# Reading mutations in a minibinder against a DegP-like PDZ domain

A methionine on a largely hydrophobic strand, beside a loop bearing arginine and lysine, marks this site on the PDZ domain of the probable periplasmic serine endoprotease DegP-like from Chlamydia pneumoniae.

Target sequence: EDGMSALQRVGIRVQNLTPETAKKLGIAPETKGILIISVEPGSVAASSGIAPGQLILAVNRQKVSSIEDLNRTLKDSNNENILLMVSQG

Starting minibinder, 86 residues: GKELYDYDNPEDNPKPEDLFIFYLKDGRALVFQAEYDEKEKEFAARRVYNAKGKLLGKYDGKEIVAKSLMKLAEKLAEKFGDKLEQ

Predicted structure:
């Protein structure tokens, strides 16, 4: 199962962080990461305080810089449990 | 190159406000916060929530610890198993 499907289960929609969006958010333009753009009301993510503008920085203790990295990491995990790290920024 | 967290580099350790979502392969989930103890070189749980946002535990000591975040998440899932609700 890919990372977008896993994130949708917890109520998170994401996109790759672009230099333009990083500037708008006050983040260094060279920052790479996965940006949370929406959180489904009533989801586990919403209840836990996860909000748009936060970054997913790691999956299963591996740093991720893009949705492609996320998908690759989850594919390599082969039905293992998944641990996501979300930072306030 | 995808590296795991380097515990010899403090910038790679979680901040107290960081959130971890642990997604079990059976469809259950939990969310937690953790703190790294530099002296003991281990992670300690702080807050733990189930999939509906219910606070399952709040800790300020070394009640639940592990040498890695993955092991800590596994301990939390085992401890709260029946209460994780999906």
């Amino acid at each position: 199962e890919d990372g977008m499907s896993a994130l949708q289960r917890v109520g998170i929609r994401v996109q790759n962080l672009t230099p333009e969006t990083a500037k708008k958010l006050g983040i260094a333009p060279e920052t790479k990461g996965i940006l949370i753009i929406s959180v489904e009301p009533g989801s586990v993510a919403a209840s836990s305080g996860i909000a748009p503008g936060q970054l997913i920085l790691a999956v299963n203790r591996q740093k991720v810089s893009s949705i492609e990295d996320l998908n690759r990491t989850l594919k390599d995990s082969n039905n293992e449990n998944i641990l996501l790290m979300v930072s306030q920024g | 190159g995808k590296e795991l967290y380097d515990y010899d580099n403090p910038e790679d350790n979680p901040k107290p406000e960081d959130l971890f979502i642990f997604y079990l392969k059976d469809g259950r989930a939990l969310v937690f916060q953790a703190e790294y103890d530099e002296k003991e070189k281990e992670f300690a749980a702080r807050r733990v929530y189930n999939a509906k946002g219910k606070l399952l535990g709040k800790y300020d000591g070394k009640e639940i610890v592990a040498k890695s975040l993955m092991k800590l998440a596994e301990k939390l899932a085992e401890k709260f198993g029946d209460k994780l609700e999906q």

The binder's first strand pairs with the target strand carrying that methionine, M85. All structures and binding outcomes here are computed, so experiments might show something different. Each trial mutates the reference, meaning the best binder so far, and is compared with it.

## Trial 1: Y to M at position 5

Q: What does Y to M at position 5 do to the interaction with the target?

A: It is predicted to tighten it, and this variant becomes the reference. In this binder loop, methionine keeps tyrosine's contacts with target A58, R61 and M85, reaches K63, and adds backbone hydrogen bonding to R61. A flexible side chain may let the loop settle closer.

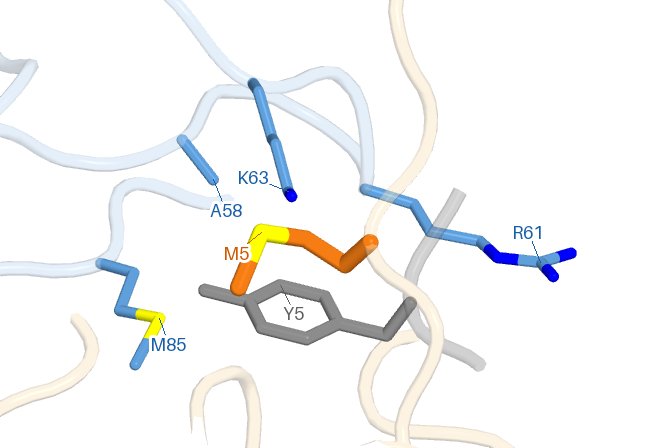
Y to M at position 5, with the old side chain gray, the new one orange, and target A58, R61, K63 and M85 blue. Throughout, dashed lines are the polar contacts of just the one model drawn; the discussion ignores those that don't recur across predictions.

## Trial 2: D to Y at position 18

Q: Does D to Y at position 18 damage the interface?

A: Yes, predicted binding suffers. The loop aspartate only grazes the target, whereas tyrosine rests against target L57, M85 and S87. Contacts also grow elsewhere, so they do not explain the decline.

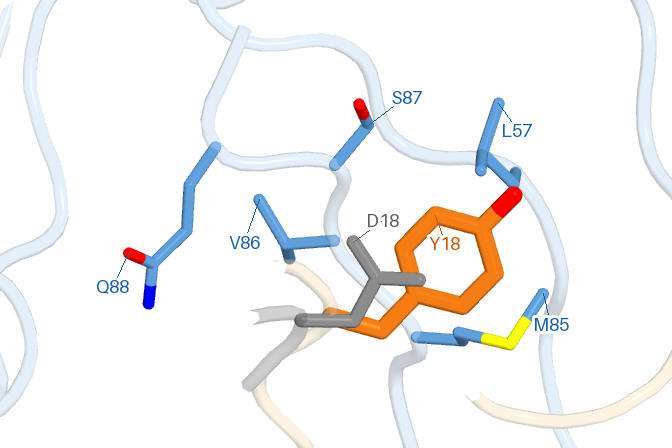
D to Y at position 18, with target L57, M85, V86, S87 and Q88.

## Trial 3: L to A at position 19, A to S at position 51

Q: After L to A at position 19 and A to S at position 51, how well does the binder bind?

A: Less well, the prediction suggests. Binder A19 keeps the strand's backbone bond to target V86 but loses leucine's contact with I50. Binder S51 trades packing against target V44 for a backbone hydrogen bond to S47. Lost hydrophobic contact may matter, though this trial cannot separate the mutations.

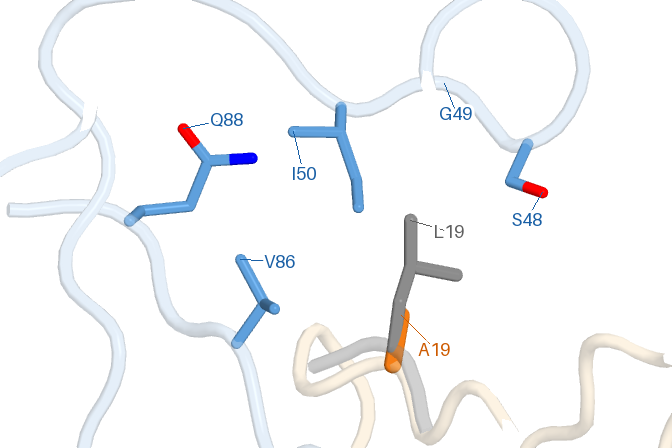
L to A at position 19, with target S48, I50 and V86.

## Trial 4: Y to R at position 7, A to L at position 73

Q: Suppose Y to R at position 7 and A to L at position 73 are introduced. What happens to binding?

A: It is expected to weaken. Loop position 7 loses its faint contact with target R61, while helix position 73 still only brushes target L83. Binder E3 and M5 lose contacts with target K63, although D12 gains one. Neither mutation can be blamed alone.

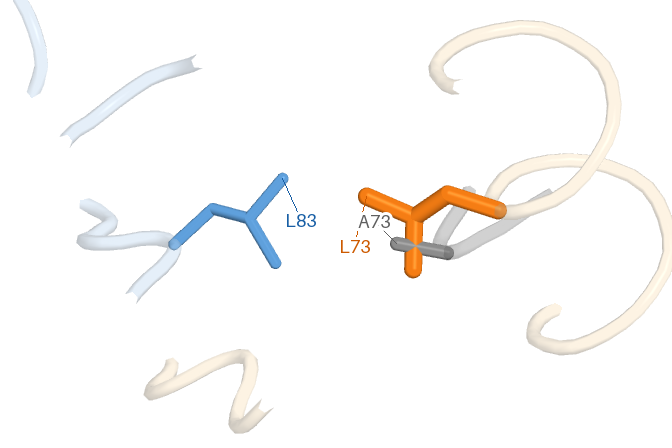
A to L at position 73, with target L83.

## Trial 5: L to K at position 19

Q: Might L to K at position 19 make this a weaker binder?

A: Not weaker; it is predicted to be stronger, and becomes the reference. Lysine preserves leucine's contact with target I50 and backbone bond to V86, adding a hydrogen bond to the target's S48 backbone. Its long chain plausibly supplies the packing while its amine reaches a polar partner.

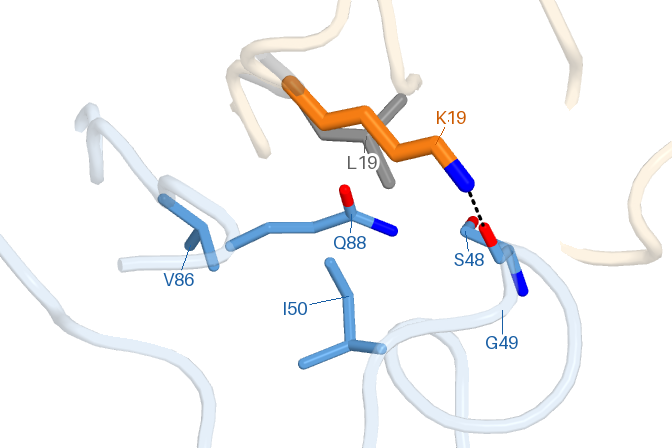
L to K at position 19, with target S48, I50 and V86.

## Trial 6: K to Y at position 25

Q: How does K to Y at position 25 alter recognition of the target?

A: Modelled recognition worsens greatly. The loop lysine lies against target N79 and makes a backbone hydrogen bond to N81; tyrosine merely leans on N81. The binder shifts, and its D12 loses a salt bridge to target K63. The ring may fit this polar loop poorly.

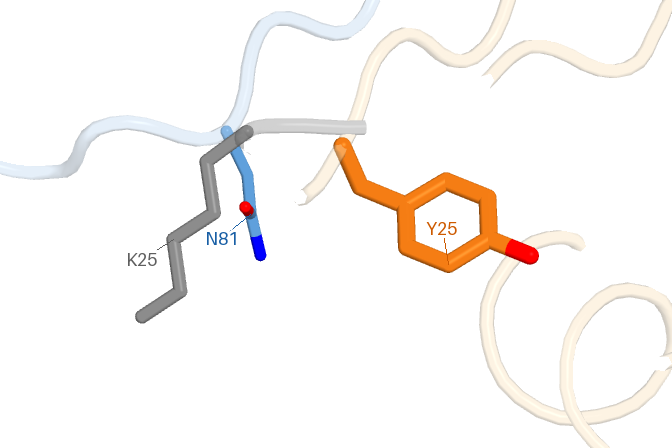
K to Y at position 25, with target N81 and the old binder laid onto the new pose.

## Trial 7: K to Q at position 52

Q: Say what K to Q at position 52 does to the interaction.

A: Nothing notable; the predicted interaction holds, and the reference stays. Both side chains only skim target S47 from a binder loop, suggesting that this charge contributes little.

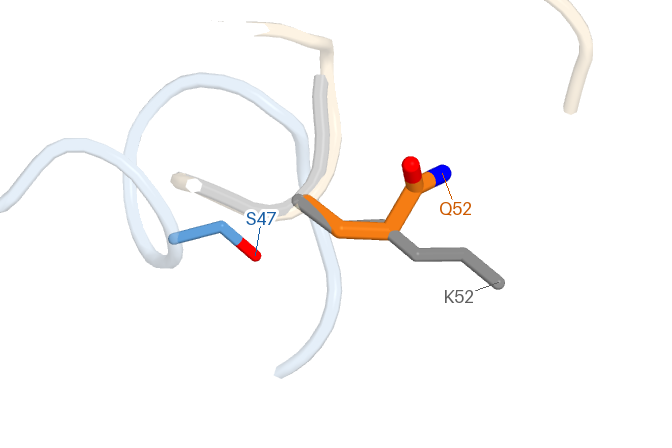
K to Q at position 52, with target S47.

## Trial 8: K to T at position 19

Q: Can you tell whether K to T at position 19 damages the interface?

A: Yes, binding is expected to suffer. Threonine retains the contact with target I50 and the backbone bond to V86, but loses the hydrogen bond to S48. It is probably too short to reach.

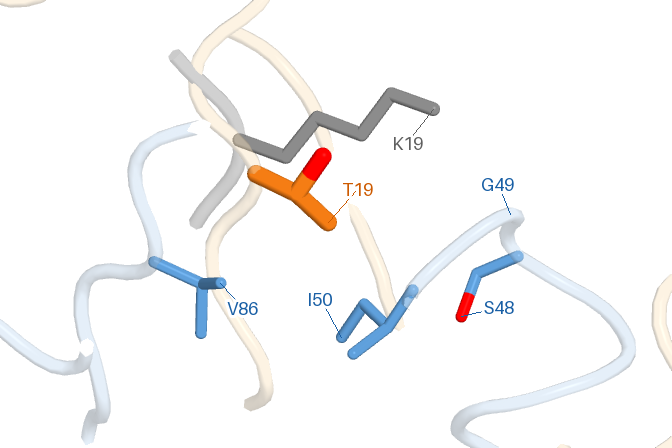
K to T at position 19, with target S48, G49, I50 and V86.

## Trial 9: A to S at position 51

Q: After A to S at position 51 alone, how well does the binder bind?

A: About as well as before, by prediction, so the reference stands. Alanine's packing against target V44 gives way to glancing contact with V44 and S47. This tolerance points to position 19 as the likelier cause in trial 3.

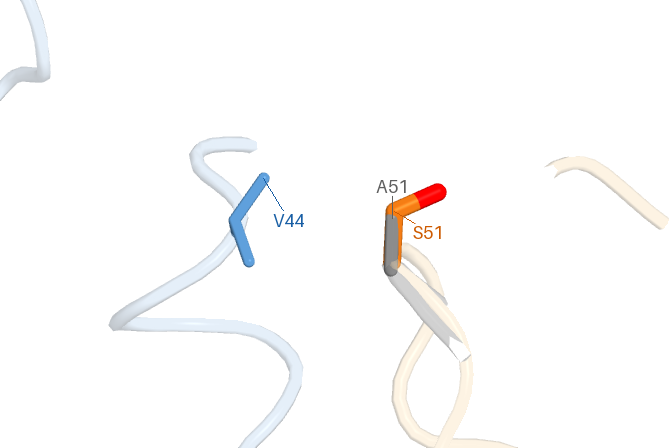
A to S at position 51, with target V44.

## Trial 10: D to G at position 12, F to K at position 20

Q: Suppose the binder receives D to G at position 12 and F to K at position 20. What happens?

A: Predicted binding weakens sharply. Glycine removes the loop's salt bridge to target K63. On the strand, lysine touches target M85 but loses phenylalanine's contact with L83. Either loss could contribute.

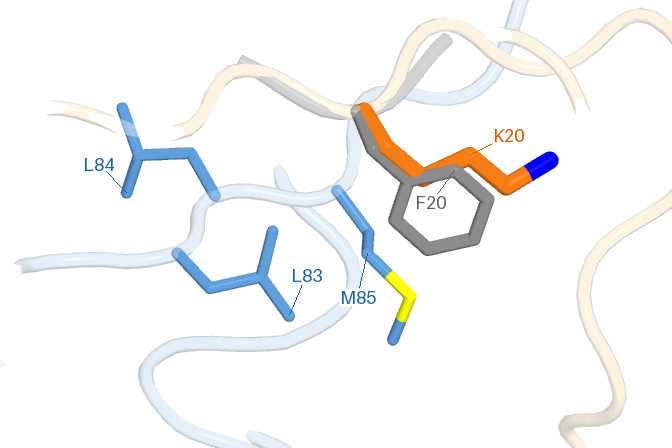
F to K at position 20, with target L83, L84 and M85.

## Trial 11: I to E at position 21

Q: Would I to E at position 21 make this a weaker binder?

A: Not weaker, just equivalent in the prediction, and it is not kept. The strand's backbone bond to target L84 survives. Glutamate gives up isoleucine's contact with target A45 but lies against I50 and L84 and hydrogen-bonds to S48, which may offset placing a charge among hydrophobic residues.

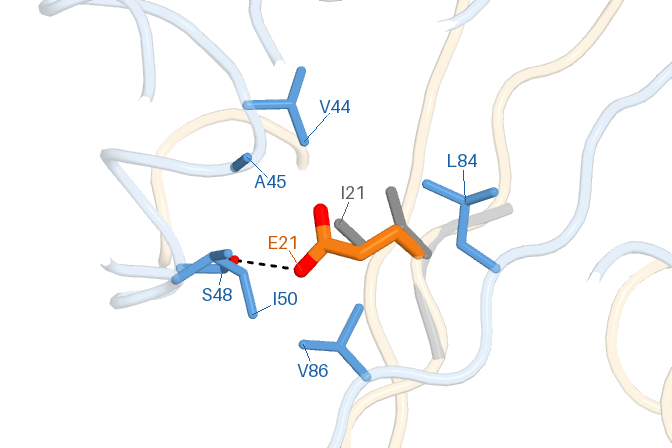
I to E at position 21, with target A45, S48, I50 and L84.

## Trial 12: D to K at position 12

Q: How does D to K at position 12 alter the way the binder recognises the target?

A: Predicted recognition becomes far worse. The salt bridge to target K63 disappears, and lysine finds no lasting partner. Binder E3 and M5 also lose backbone bonds to target K63 and R61, respectively. The same bonds vanish in trial 10, suggesting that aspartate helps anchor this whole stretch.

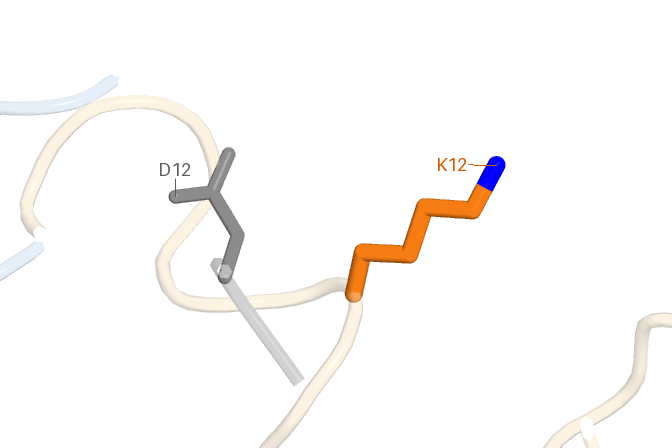
D to K at position 12, with the old binder laid onto the new pose and no target residue near enough to draw.

## Trial 13: Y to F at position 7, D to L at position 18

Q: What do Y to F at position 7 and D to L at position 18 do to the interaction?

A: They are predicted to loosen it greatly. Either ring at position 7 just grazes target R61. Leucine touches target M85 and S87 but lacks the hydrogen bond to S87 that aspartate makes in this reference. Together with trial 2, this suggests a preference for aspartate, though neither mutation is isolated here.

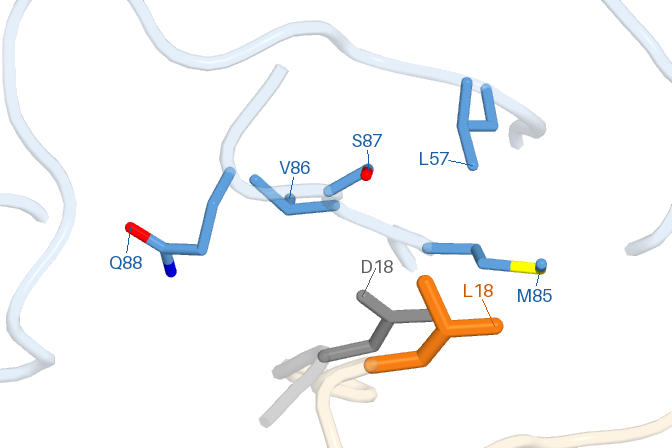
D to L at position 18, with target L57, M85 and S87.

## Trial 14: Y to N at position 23

Q: Does Y to N at position 23 damage the interface?

A: No, predicted binding holds, and the reference is unchanged. Asparagine keeps the strand's backbone bond to target I82 and contact with V10, but loses packing against V44, I82 and L84. New contacts from binder I21 and L24 may compensate.

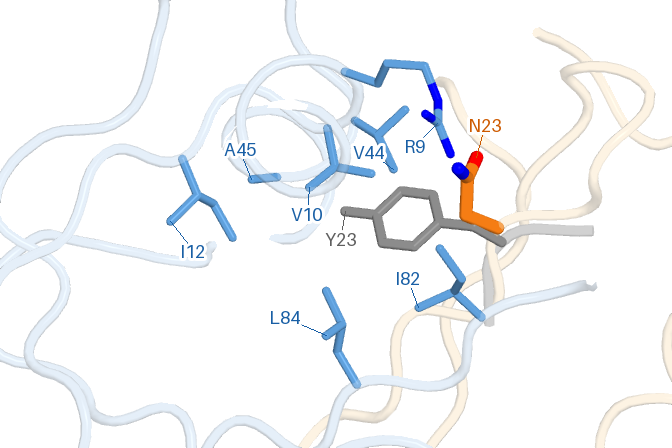
Y to N at position 23, with target V10, V44, I82 and L84.

## Trial 15: F to N at position 20, A to S at position 51

Q: After F to N at position 20 and A to S at position 51, how well does the binder bind?

A: Far less well, according to the prediction. Phenylalanine sits against target L83 and M85, which asparagine hardly reaches. Binder S51 maintains contact with target V44 and is neutral alone in trial 9, so losing the hydrophobic ring is the likely cause.

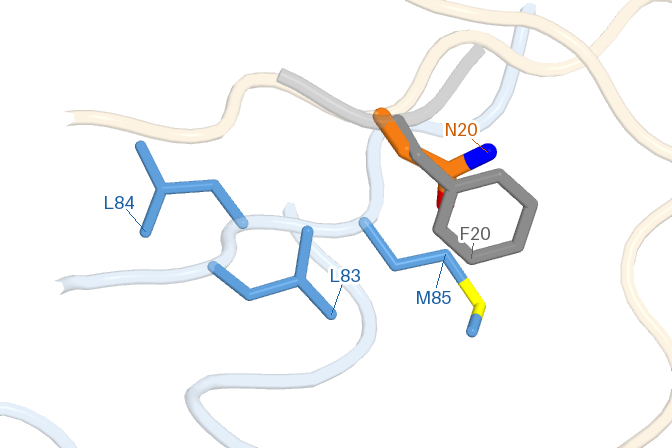
F to N at position 20, with target L83, L84 and M85.

## Trial 16: V to I at position 31

Q: Suppose V to I at position 31 is introduced. What happens to binding?

A: It is expected to weaken. Both residues meet target S48 from the second strand, but binder I21 loses contact with target A45, and binder Y23 with target V10 and V44. The extra bulk may nudge the neighbouring strand away.

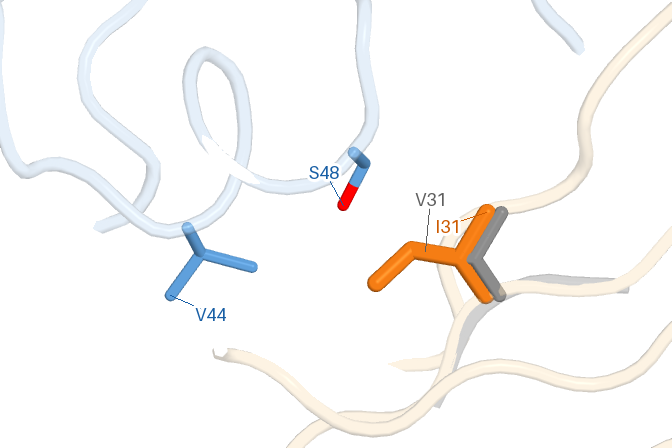
V to I at position 31, with target V44 and S48.

## Trial 17: N to R at position 13, Y to M at position 23

Q: Might N to R at position 13 and Y to M at position 23 make this a weaker binder?

A: No, it is predicted to be stronger, and both mutations enter the reference. Loop position 13 has no persistent target contact before or after. Methionine keeps tyrosine's contacts with target V10, I82 and L84, exchanging V44 for R9. Its flexibility may suit this hydrophobic groove, but neither mutation can take sole credit.

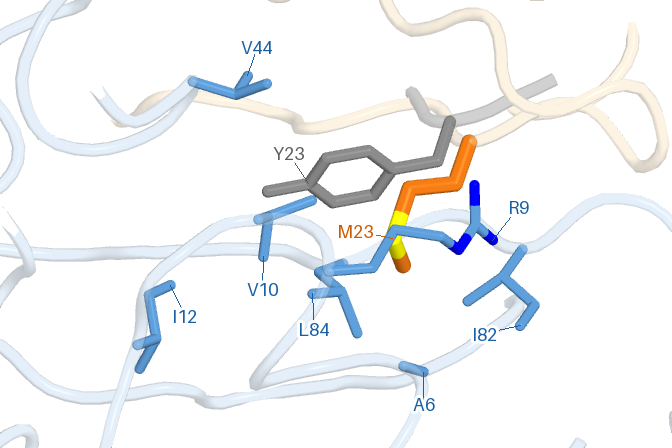
Y to M at position 23, with target R9, V10, V44, I82 and L84.

## Trial 18: M to V at position 70

Q: How does M to V at position 70 alter recognition?

A: Modelled recognition is essentially unchanged, and methionine stays. From the binder's helix, valine keeps the contact with target N60 and adds L83, without evident benefit.

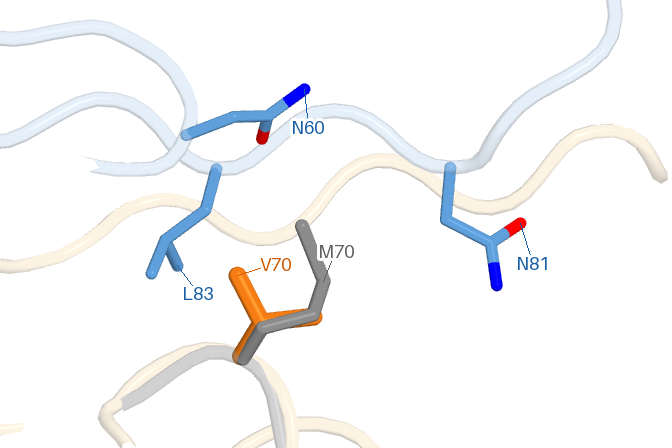
M to V at position 70, with target N60, N81 and L83.

## Trial 19: L to V at position 4

Q: Say what L to V at position 4 does to the interaction.

A: Nothing notable is predicted, and leucine stays. Leucine rests on target Q62, whereas the shorter valine only brushes R61, Q62 and K63. This loop contact seems dispensable.

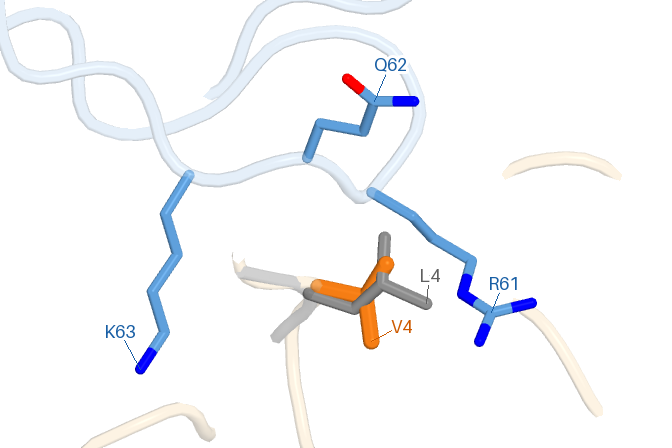
L to V at position 4, with target R61, Q62 and K63.

## What this target wants from a binder

The best design comes from trial 17 and is predicted to bind far better than the start. It carries Y to M at position 5, N to R at position 13, L to K at position 19 and Y to M at position 23.

Final sequence: GKELMDYDNPEDRPKPEDKFIFMLKDGRALVFQAEYDEKEKEFAARRVYNAKGKLLGKYDGKEIVAKSLMKLAEKLAEKFGDKLEQ

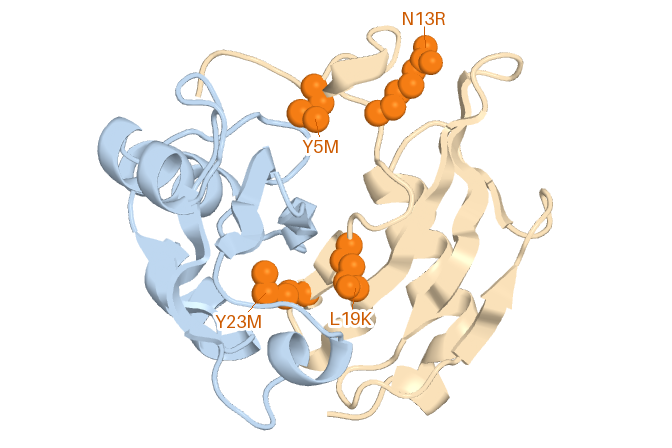
The final complex, with the target pale blue, the binder pale orange, and side chains that differ from the start as orange spheres.

The predictions favor a binder strand whose positions 19, 21 and 23 pair through their backbones with target V86, L84 and I82. Along it, they favor long, amine-tipped lysine at 19 and a hydrophobic ring at 20 against target L83 and M85. Positions 21 and 23 tolerate the polar replacements tried, although the best design has isoleucine at 21 and methionine at 23, the latter tested only alongside arginine at 13.

In the binder's loops, the predictions favor methionine at 5 beside target R61, aspartate at 12 for target K63, aspartate at 18 near target S87, and lysine at 25 beside target N79 and N81. They disfavor reversing the charge at 12, large hydrophobic or aromatic residues at 18, short side chains at 19, polar ones at 20, tyrosine at 25 and extra bulk at 31.